Our target was the ribosomal silencing factor RsfS from Chloroflexota: MSKEVNQTELKDRDLEELARFAAEIVSDSFASDILLLNISNKSAFTDFMIILTVDSSRQMSAVAEDLEIEMKSKGINKFRKEGAANSGWVVVDFGDIVVHLFGKDEREYYALDDIWSGAQQLLRIQ

The starting binder was this nanobody: QVQLVESGGGLVQVGGSLRLSCVVSGSISDLYVIGWYRQAPGKRREMVADITSRDRTNYAGSVKGRFTISRDNAKKTSYLQMNNVKPEDTGVYYCRLIIYSVYWGQGTQVTVSS

Predicted complex (target, then binder):
């Protein structure tokens, strides 16, 4: 096996551990209905997706900030954030891990759970 | 890479109609969630309309009943039909695609004149 193949396999395990860490962060910040998906076989662009529900715009902002802070503590300093908390949908894009924060009504409306229903579910937290 | 290209903008008279198109290219097979946003000079970018993978639609109150969003997955294209346009509809119109992350087009100018 080449060096590059071994490094890719090690990176994949590190990324899954990081994605599980991100799911734990949002759970510890009291987000609900947290779903962690491995979409690496469905997407050429990112490997893991987290979908979660918050009850208010204040909670959405708080969860997103906690996620940013704690991911930074793991050396993940680059990210892109899209949306506003009062819109009920915020995306925090760390590249290989993308986190979708939804209000309850917005999660039902946009139905990303259904879009990615064929992806490997690694974790579900109520 | 996912790329979005808007077209169909231009000058339109008050009360007139215009149809915008957003063509998506790249390694995707479906439009998932696609929407239209606009930005007038000196204002924030605001949502105009979006359409989900299940063809559910949502509209800003200021355009409801006048604009219609649609999509054609075979052509990887979203359309925004703008009817009965008003001066406040002037701005740069952007399409936004959400699949695993968020993607934006470069925008197309719409100018409503009397």
């Amino acid at each position: 096996m080449s060096k590059e193949v071994n490094q890719t396999e090690l990176k994949d395990r590190d990324l899954e551990e990081l994605a599980r860490f991100a799911a734990e962060i949002v759970s510890d910040s009291f987000a609900s209905d947290i779903l962690l998906l491995n979409i690496s076989n469905k997407s050429a662009f990112t490997d893991f997706m987290i979908i979660l529900t918050v009850d208010s715009s204040r909670q959405m902002s708080a969860v997103a900030e906690d996620l940013e802070i704690e991911m930074k503590s793991k050396g993940i300093n680059k990210f892109r954030k899209e949306g506003a908390a009062n819109s009920g949908w915020v995306v925090v894009d760390f590249g290989d891990i993308v986190v979708h924060l939804f209000g309850k009504d917005e999660r039902e409306y946009y139905a990303l759970d259904d879009i990615w229903s064929g992806a490997q579910q690694l974790l579900r937290i109520q | 890479q996912v790329q979005l290209v808007e077209s169909g903008g231009g000058l339109v008279q008050v009360g007139g109609s215009l149809r915008l198109s957003c063509v998506v290219s790249g390694s995707i097979s479906d439009l998932y969630v696609i929407g239209w946003y606009r930005q007038a000079p000196g204002k924030r970018r605001e949502m105009v309309a979006d359409i989900t993978s299940r063809d559910r639609t949502n509209y800003a109150g200021s355009v409801k009943g006048r604009f219609t969003i649609s999509r054609d997955n075979a052509k990887k294209t979203s359309y925004l039909q703008m009817n009965n346009v008003k001066p406040e509809d002037t701005g740069v119109y952007y399409c936004r695609l959400i699949i695993y992350s968020v993607y934006w087009g470069q925008g197309t100018q719409v100018t409503v004149s009397s």

Let me walk you around the site, numbering each chain sequentially, with no antibody scheme. On one side, the target's helical residues Y109, Y110, D114 and I115 met the binder's CDR2, with some help from CDR1. On the other, CDR3 lay across the target's strand residues E82, W89, V91, D93 and V98 and reached a loop bearing S43, F45 and T46. All the structures and binding changes here were computed from modelled interfaces, not measured. Each mutant was compared with the reference, meaning the best design up to that point.

We began with V102->R in the binder's CDR3, which was predicted to weaken binding. The valine had rested against the target's E82 and V91. Arginine might seem a natural partner for that glutamate, but the mutant could not be placed reliably, so I can only suggest that a long, charged side chain fitted poorly there.

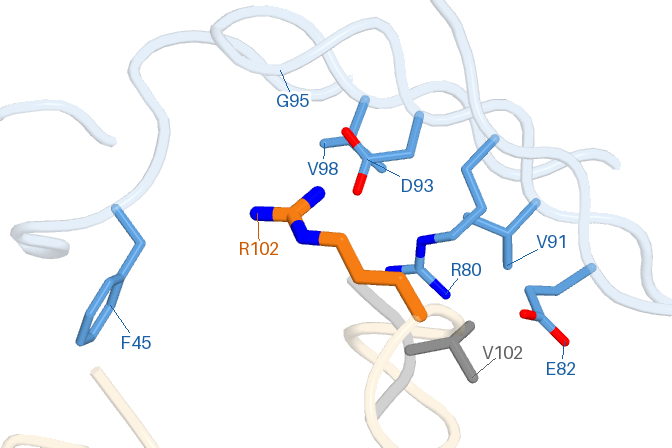
V102->R overlaid on the earlier pose near E82 and V91, with the old side chain gray, the new one orange and target residues blue. Dashes in these pictures mark polar contacts in a single prediction; the discussion ignores those that don't recur across predictions.

The next mutant combined D50->M and R54->Y in CDR2, and its predicted affinity was much lower. D50 had hydrogen-bonded to the target's Y109 and Y110, while R54 had formed a salt bridge with D114. Removing both charges probably disrupted these interactions, though no trustworthy pose emerged and we cannot apportion the blame.

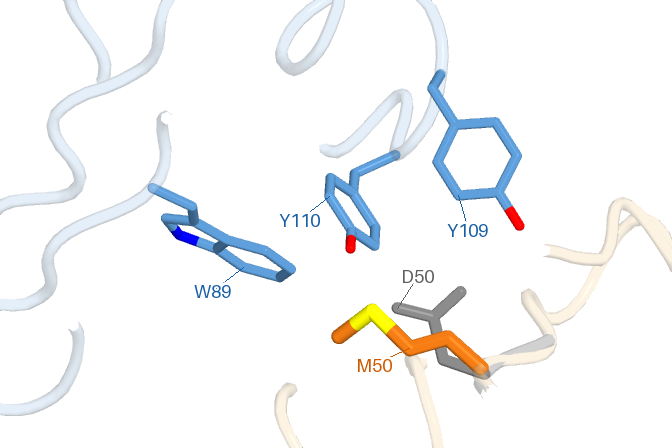
D50->M overlaid on the earlier pose, beside target W89, Y109 and Y110.

T57->L, also in CDR2, was predicted to be neutral. A backbone hydrogen bond to the target's Y109 gave way to a glancing contact, which suggests that this bond contributed little.

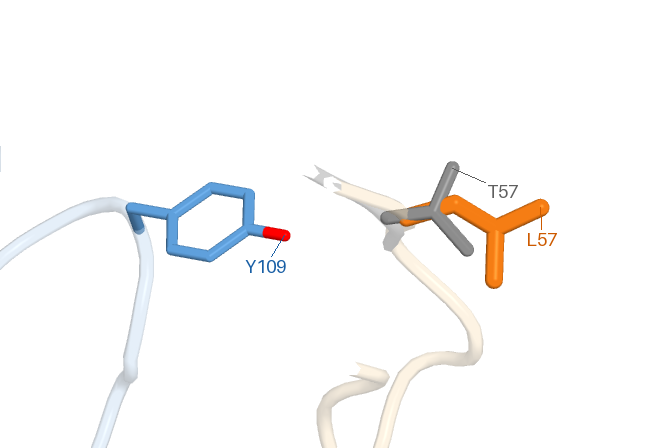
T57->L beside target Y109.

In CDR3, I99->M left predicted affinity about where it was. The isoleucine had bonded through its backbone to the target's W116, whereas methionine only grazed M49, H100 and W116. The binder's R56 also lost a backbone hydrogen bond to Y109, at no evident cost.

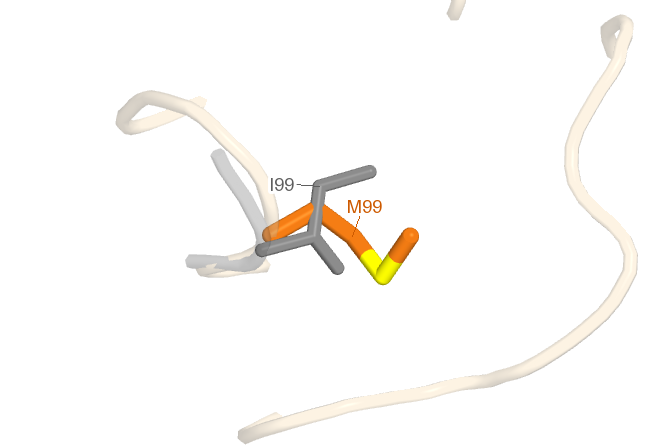
I99->M, with no target residue near enough to be drawn.

What about T52->V in CDR2? It was expected to make little difference to affinity. Valine has nearly the shape of threonine and sat against the same target residues, Y109 and Y110. The hydroxyl seemed dispensable, even though the binder's D50 lost its hold on Y110 and R54 its packing against D114.

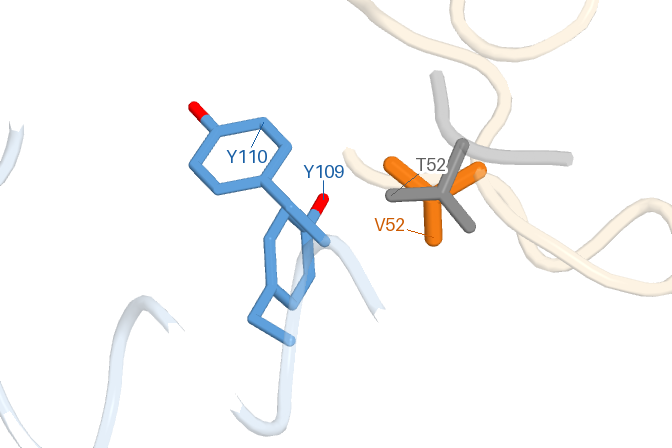
T52->V with target Y109 and Y110.

Together, the CDR2 replacements S53->F and T57->M were predicted to be neutral. Phenylalanine leaned on the target's I115 as serine had, while methionine gave up the backbone bond to Y109, and the binder's R54 lost packing against D114. The added hydrophobic bulk brought no net gain, so the starting design remained the reference.

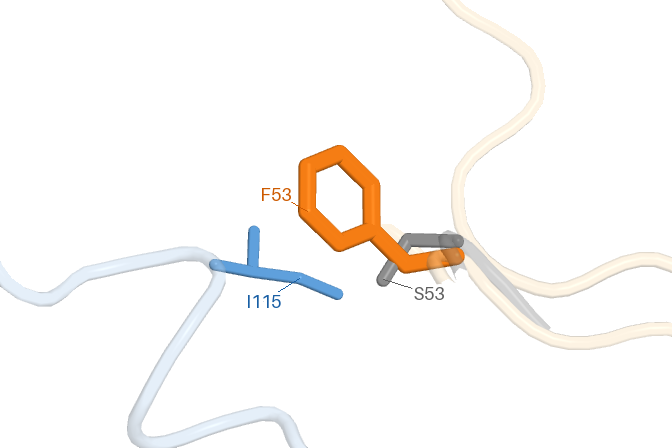
S53->F next to target I115.

Then came N58->R in CDR2, which was predicted to strengthen binding. Like asparagine, arginine lay against the target's Y109 and bonded to it through the backbone. Meanwhile, contact with the target's I115 passed from the binder's Y32 to L31. Arginine can pair well with aromatic rings, but these contacts did not clearly explain the gain. This mutant became the reference.

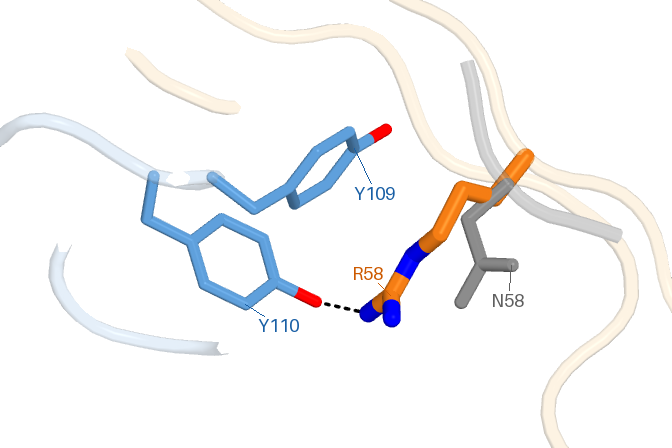
N58->R with target Y109 and Y110.

On that background, S101->L in CDR3 was expected to reduce affinity. The serine had hydrogen-bonded to the target's R80 and D93 while touching V98. The mutant's pose was uncertain, but leucine has no hydroxyl to offer those charged partners, a likely reason for the loss.

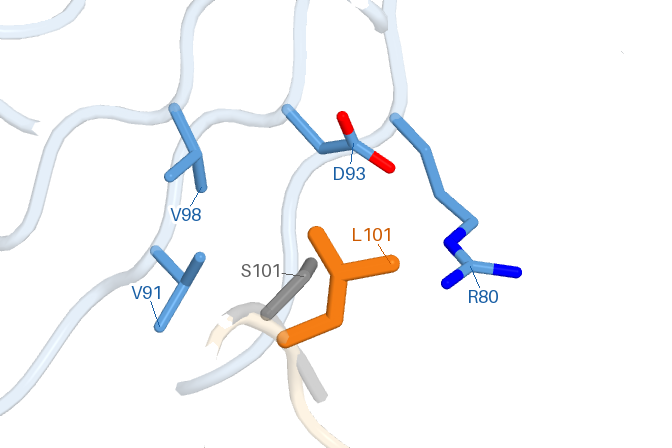
S101->L among target R80, V91, D93 and V98.

With T57->Y, predicted affinity was lower. In this background both threonine and tyrosine merely brushed the target's Y109, so the ring added no real contact. Across the interface, the binder's S101 lost its hydrogen bond to R80, which may have contributed.

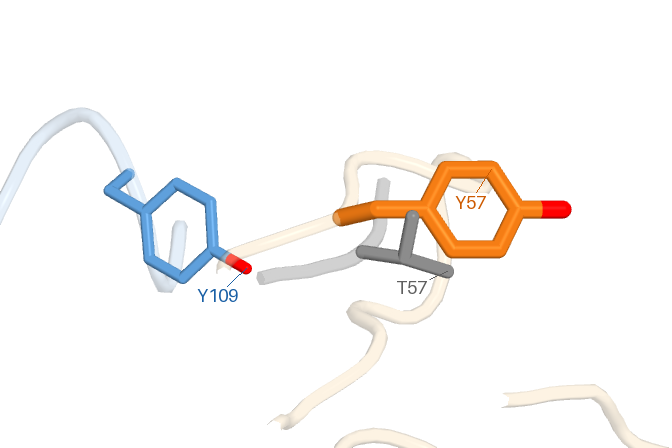
T57->Y beside target Y109.

I98->T in CDR3 was predicted to be beneficial, and it was carried forward. Both side chains sat against the target's W89, and the only change elsewhere was that the binder's V2 left F45. A smaller, more polar residue may have suited this spot, though no new contact accounted for it.

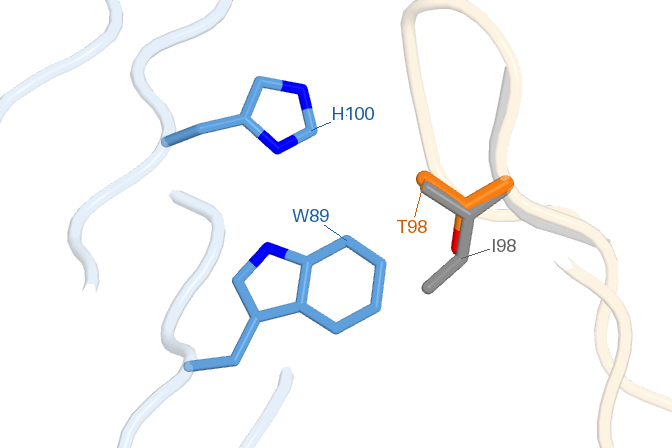
I98->T with target W89 and H100.

Pairing T52->F with R54->N was predicted to weaken binding sharply, and no dependable pose was found. Phenylalanine may have crowded the target's Y109 and Y110, where threonine and valine had both fitted, and asparagine could not keep the salt bridge to D114. Either replacement, or both, could have been responsible.

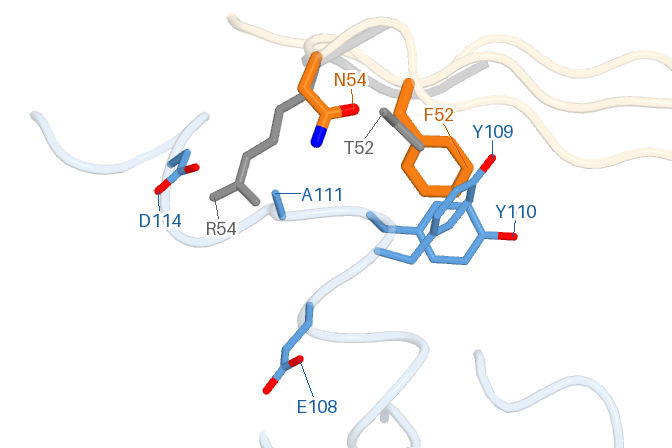
T52->F and R54->N overlaid on the earlier pose, near target Y109, Y110 and D114.

Next was Y100->D in CDR3, which was expected to enhance affinity greatly. The tyrosine had simply rested against the target's S43 and T46. Aspartate hydrogen-bonded to both and preserved the backbone bond to the target's H100. My reading is that this hydroxyl-bearing loop was better served by a compact hydrogen-bond acceptor than by a large ring. D100 joined R58 and T98 in the reference.

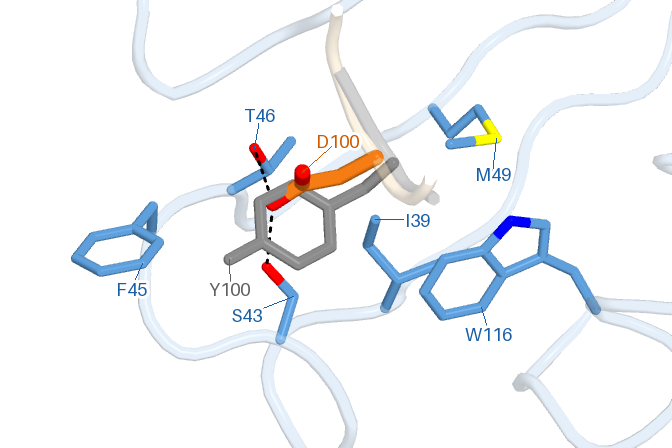
Y100->D among target S43, F45, T46 and W116.

Next door, I99->F was predicted to be strongly deleterious. Isoleucine had only skimmed the target's M49 and W116 in this reference, while phenylalanine pressed against W116, and the binder's D100 gained contacts too. But in CDR2, S53 lost the target's I115 and R58 lost its interactions with Y110. Perhaps the rigid ring shifted the binder in a way that flexible methionine had not. Notice that a fuller local interface did not make a better design.

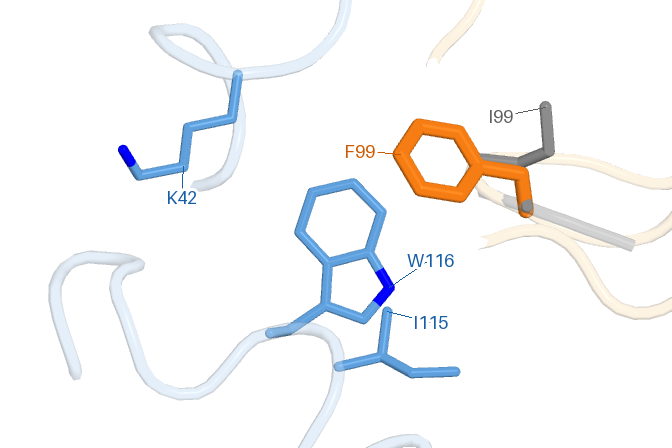
I99->F with target K42, I115 and W116.

For R96->F, at the base of CDR3, predicted affinity was far lower. Arginine had made only faint contact with the target's W89 and V91. Phenylalanine settled against W89, but the binder's V33 lost its own contact with that tryptophan. The ring may have displaced a useful partner, or the charge may have mattered in ways the contacts did not show.

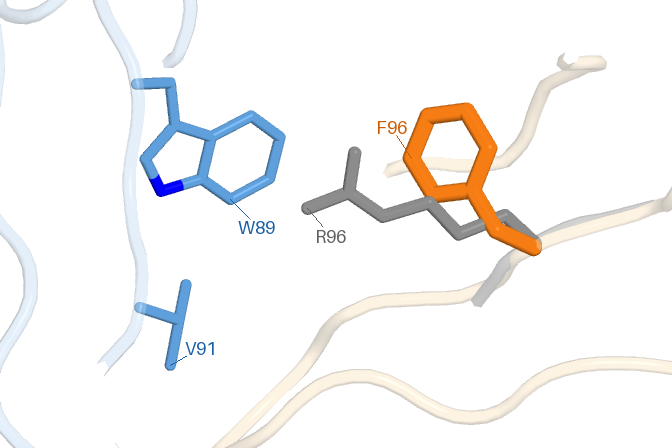
R96->F near target W89 and V91.

T98->V was expected to reduce affinity. Contact with the target's W89 persisted, while the binder's Y32 took over from L31 against I115 and R54 reached A111. Threonine had now outperformed both isoleucine and the similarly sized valine, which points toward its hydroxyl more than its size, although no hydrogen bond from it was seen.

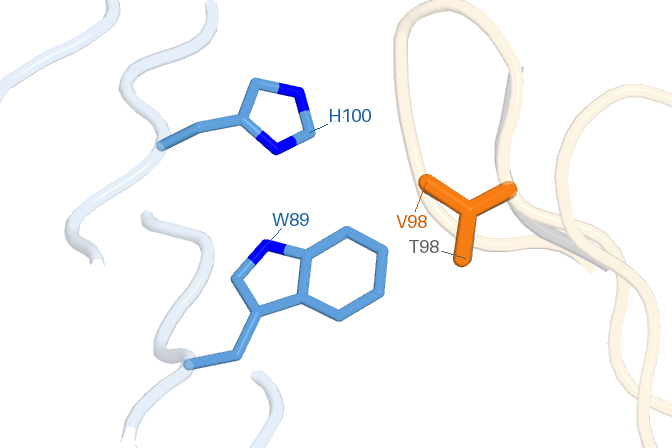
T98->V with target W89 and H100.

The combination of R54->K and S101->T was predicted to strengthen binding, and both were kept. R54 had by now drifted to the fringe of the target's D114, and lysine restored the packing and salt bridge. Threonine retained serine's bonds to the target's R80 and D93 and its contact with V98. Elsewhere, the binder's D100 gained contact with W116 and R58 let go of Y110. The salt bridge is a tempting explanation, but neither replacement was tested alone.

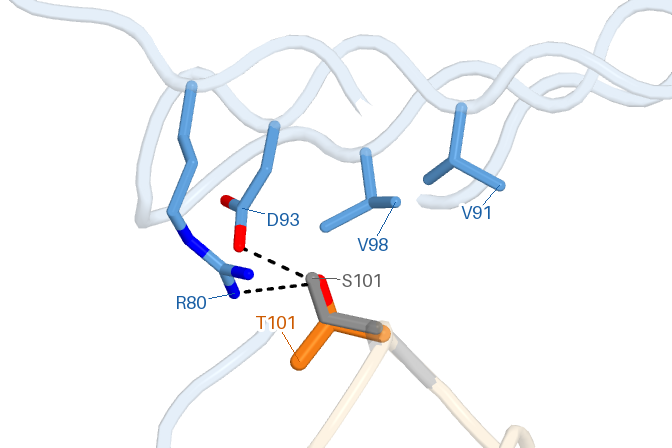
S101->T among target R80, V91, D93 and V98.

That mutant was the best overall, carrying R54->K, N58->R, I98->T, Y100->D and S101->T. Its interface was modelled with confidence, and its predicted affinity was far higher than that of the starting nanobody.

Its sequence was: QVQLVESGGGLVQVGGSLRLSCVVSGSISDLYVIGWYRQAPGKRREMVADITSKDRTRYAGSVKGRFTISRDNAKKTSYLQMNNVKPEDTGVYYCRLTIDTVYWGQGTQVTVSS

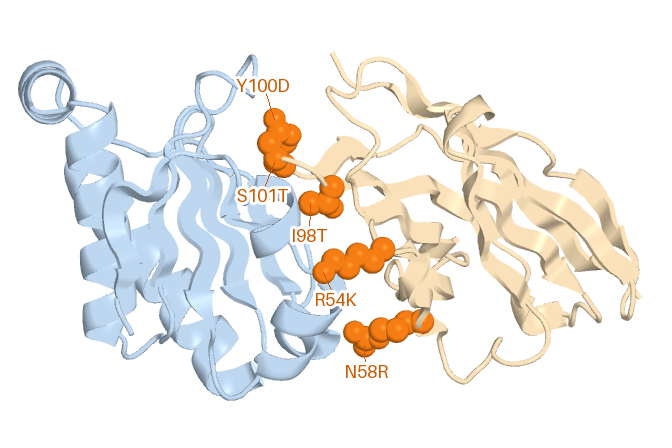
The whole final complex, with the target pale blue, the binder pale orange and side chains that differ from the start as orange spheres.

So what did this target want from a binder? In CDR3, the predictions favored compact polar side chains: above all aspartate at 100, facing the target's S43 and T46, then threonine at 98 against W89, and a small hydroxyl-bearing residue at 101 for R80 and D93. In CDR2, the favored designs met the target's Y109 and Y110 with aspartate at 50, a small branched residue at 52 and arginine at 58, and kept a positive charge at 54 for D114.

The predictions argued against phenylalanine at binder positions 96 and 99, tyrosine at 57, leucine at 101 and arginine in place of V102. They also disfavored removing the charge at 54 while making 50 or 52 larger and more hydrophobic. Added hydrophobic bulk was at best neutral for predicted affinity, and the largest predicted gain came from giving a polar patch of the target a hydrogen-bonding partner.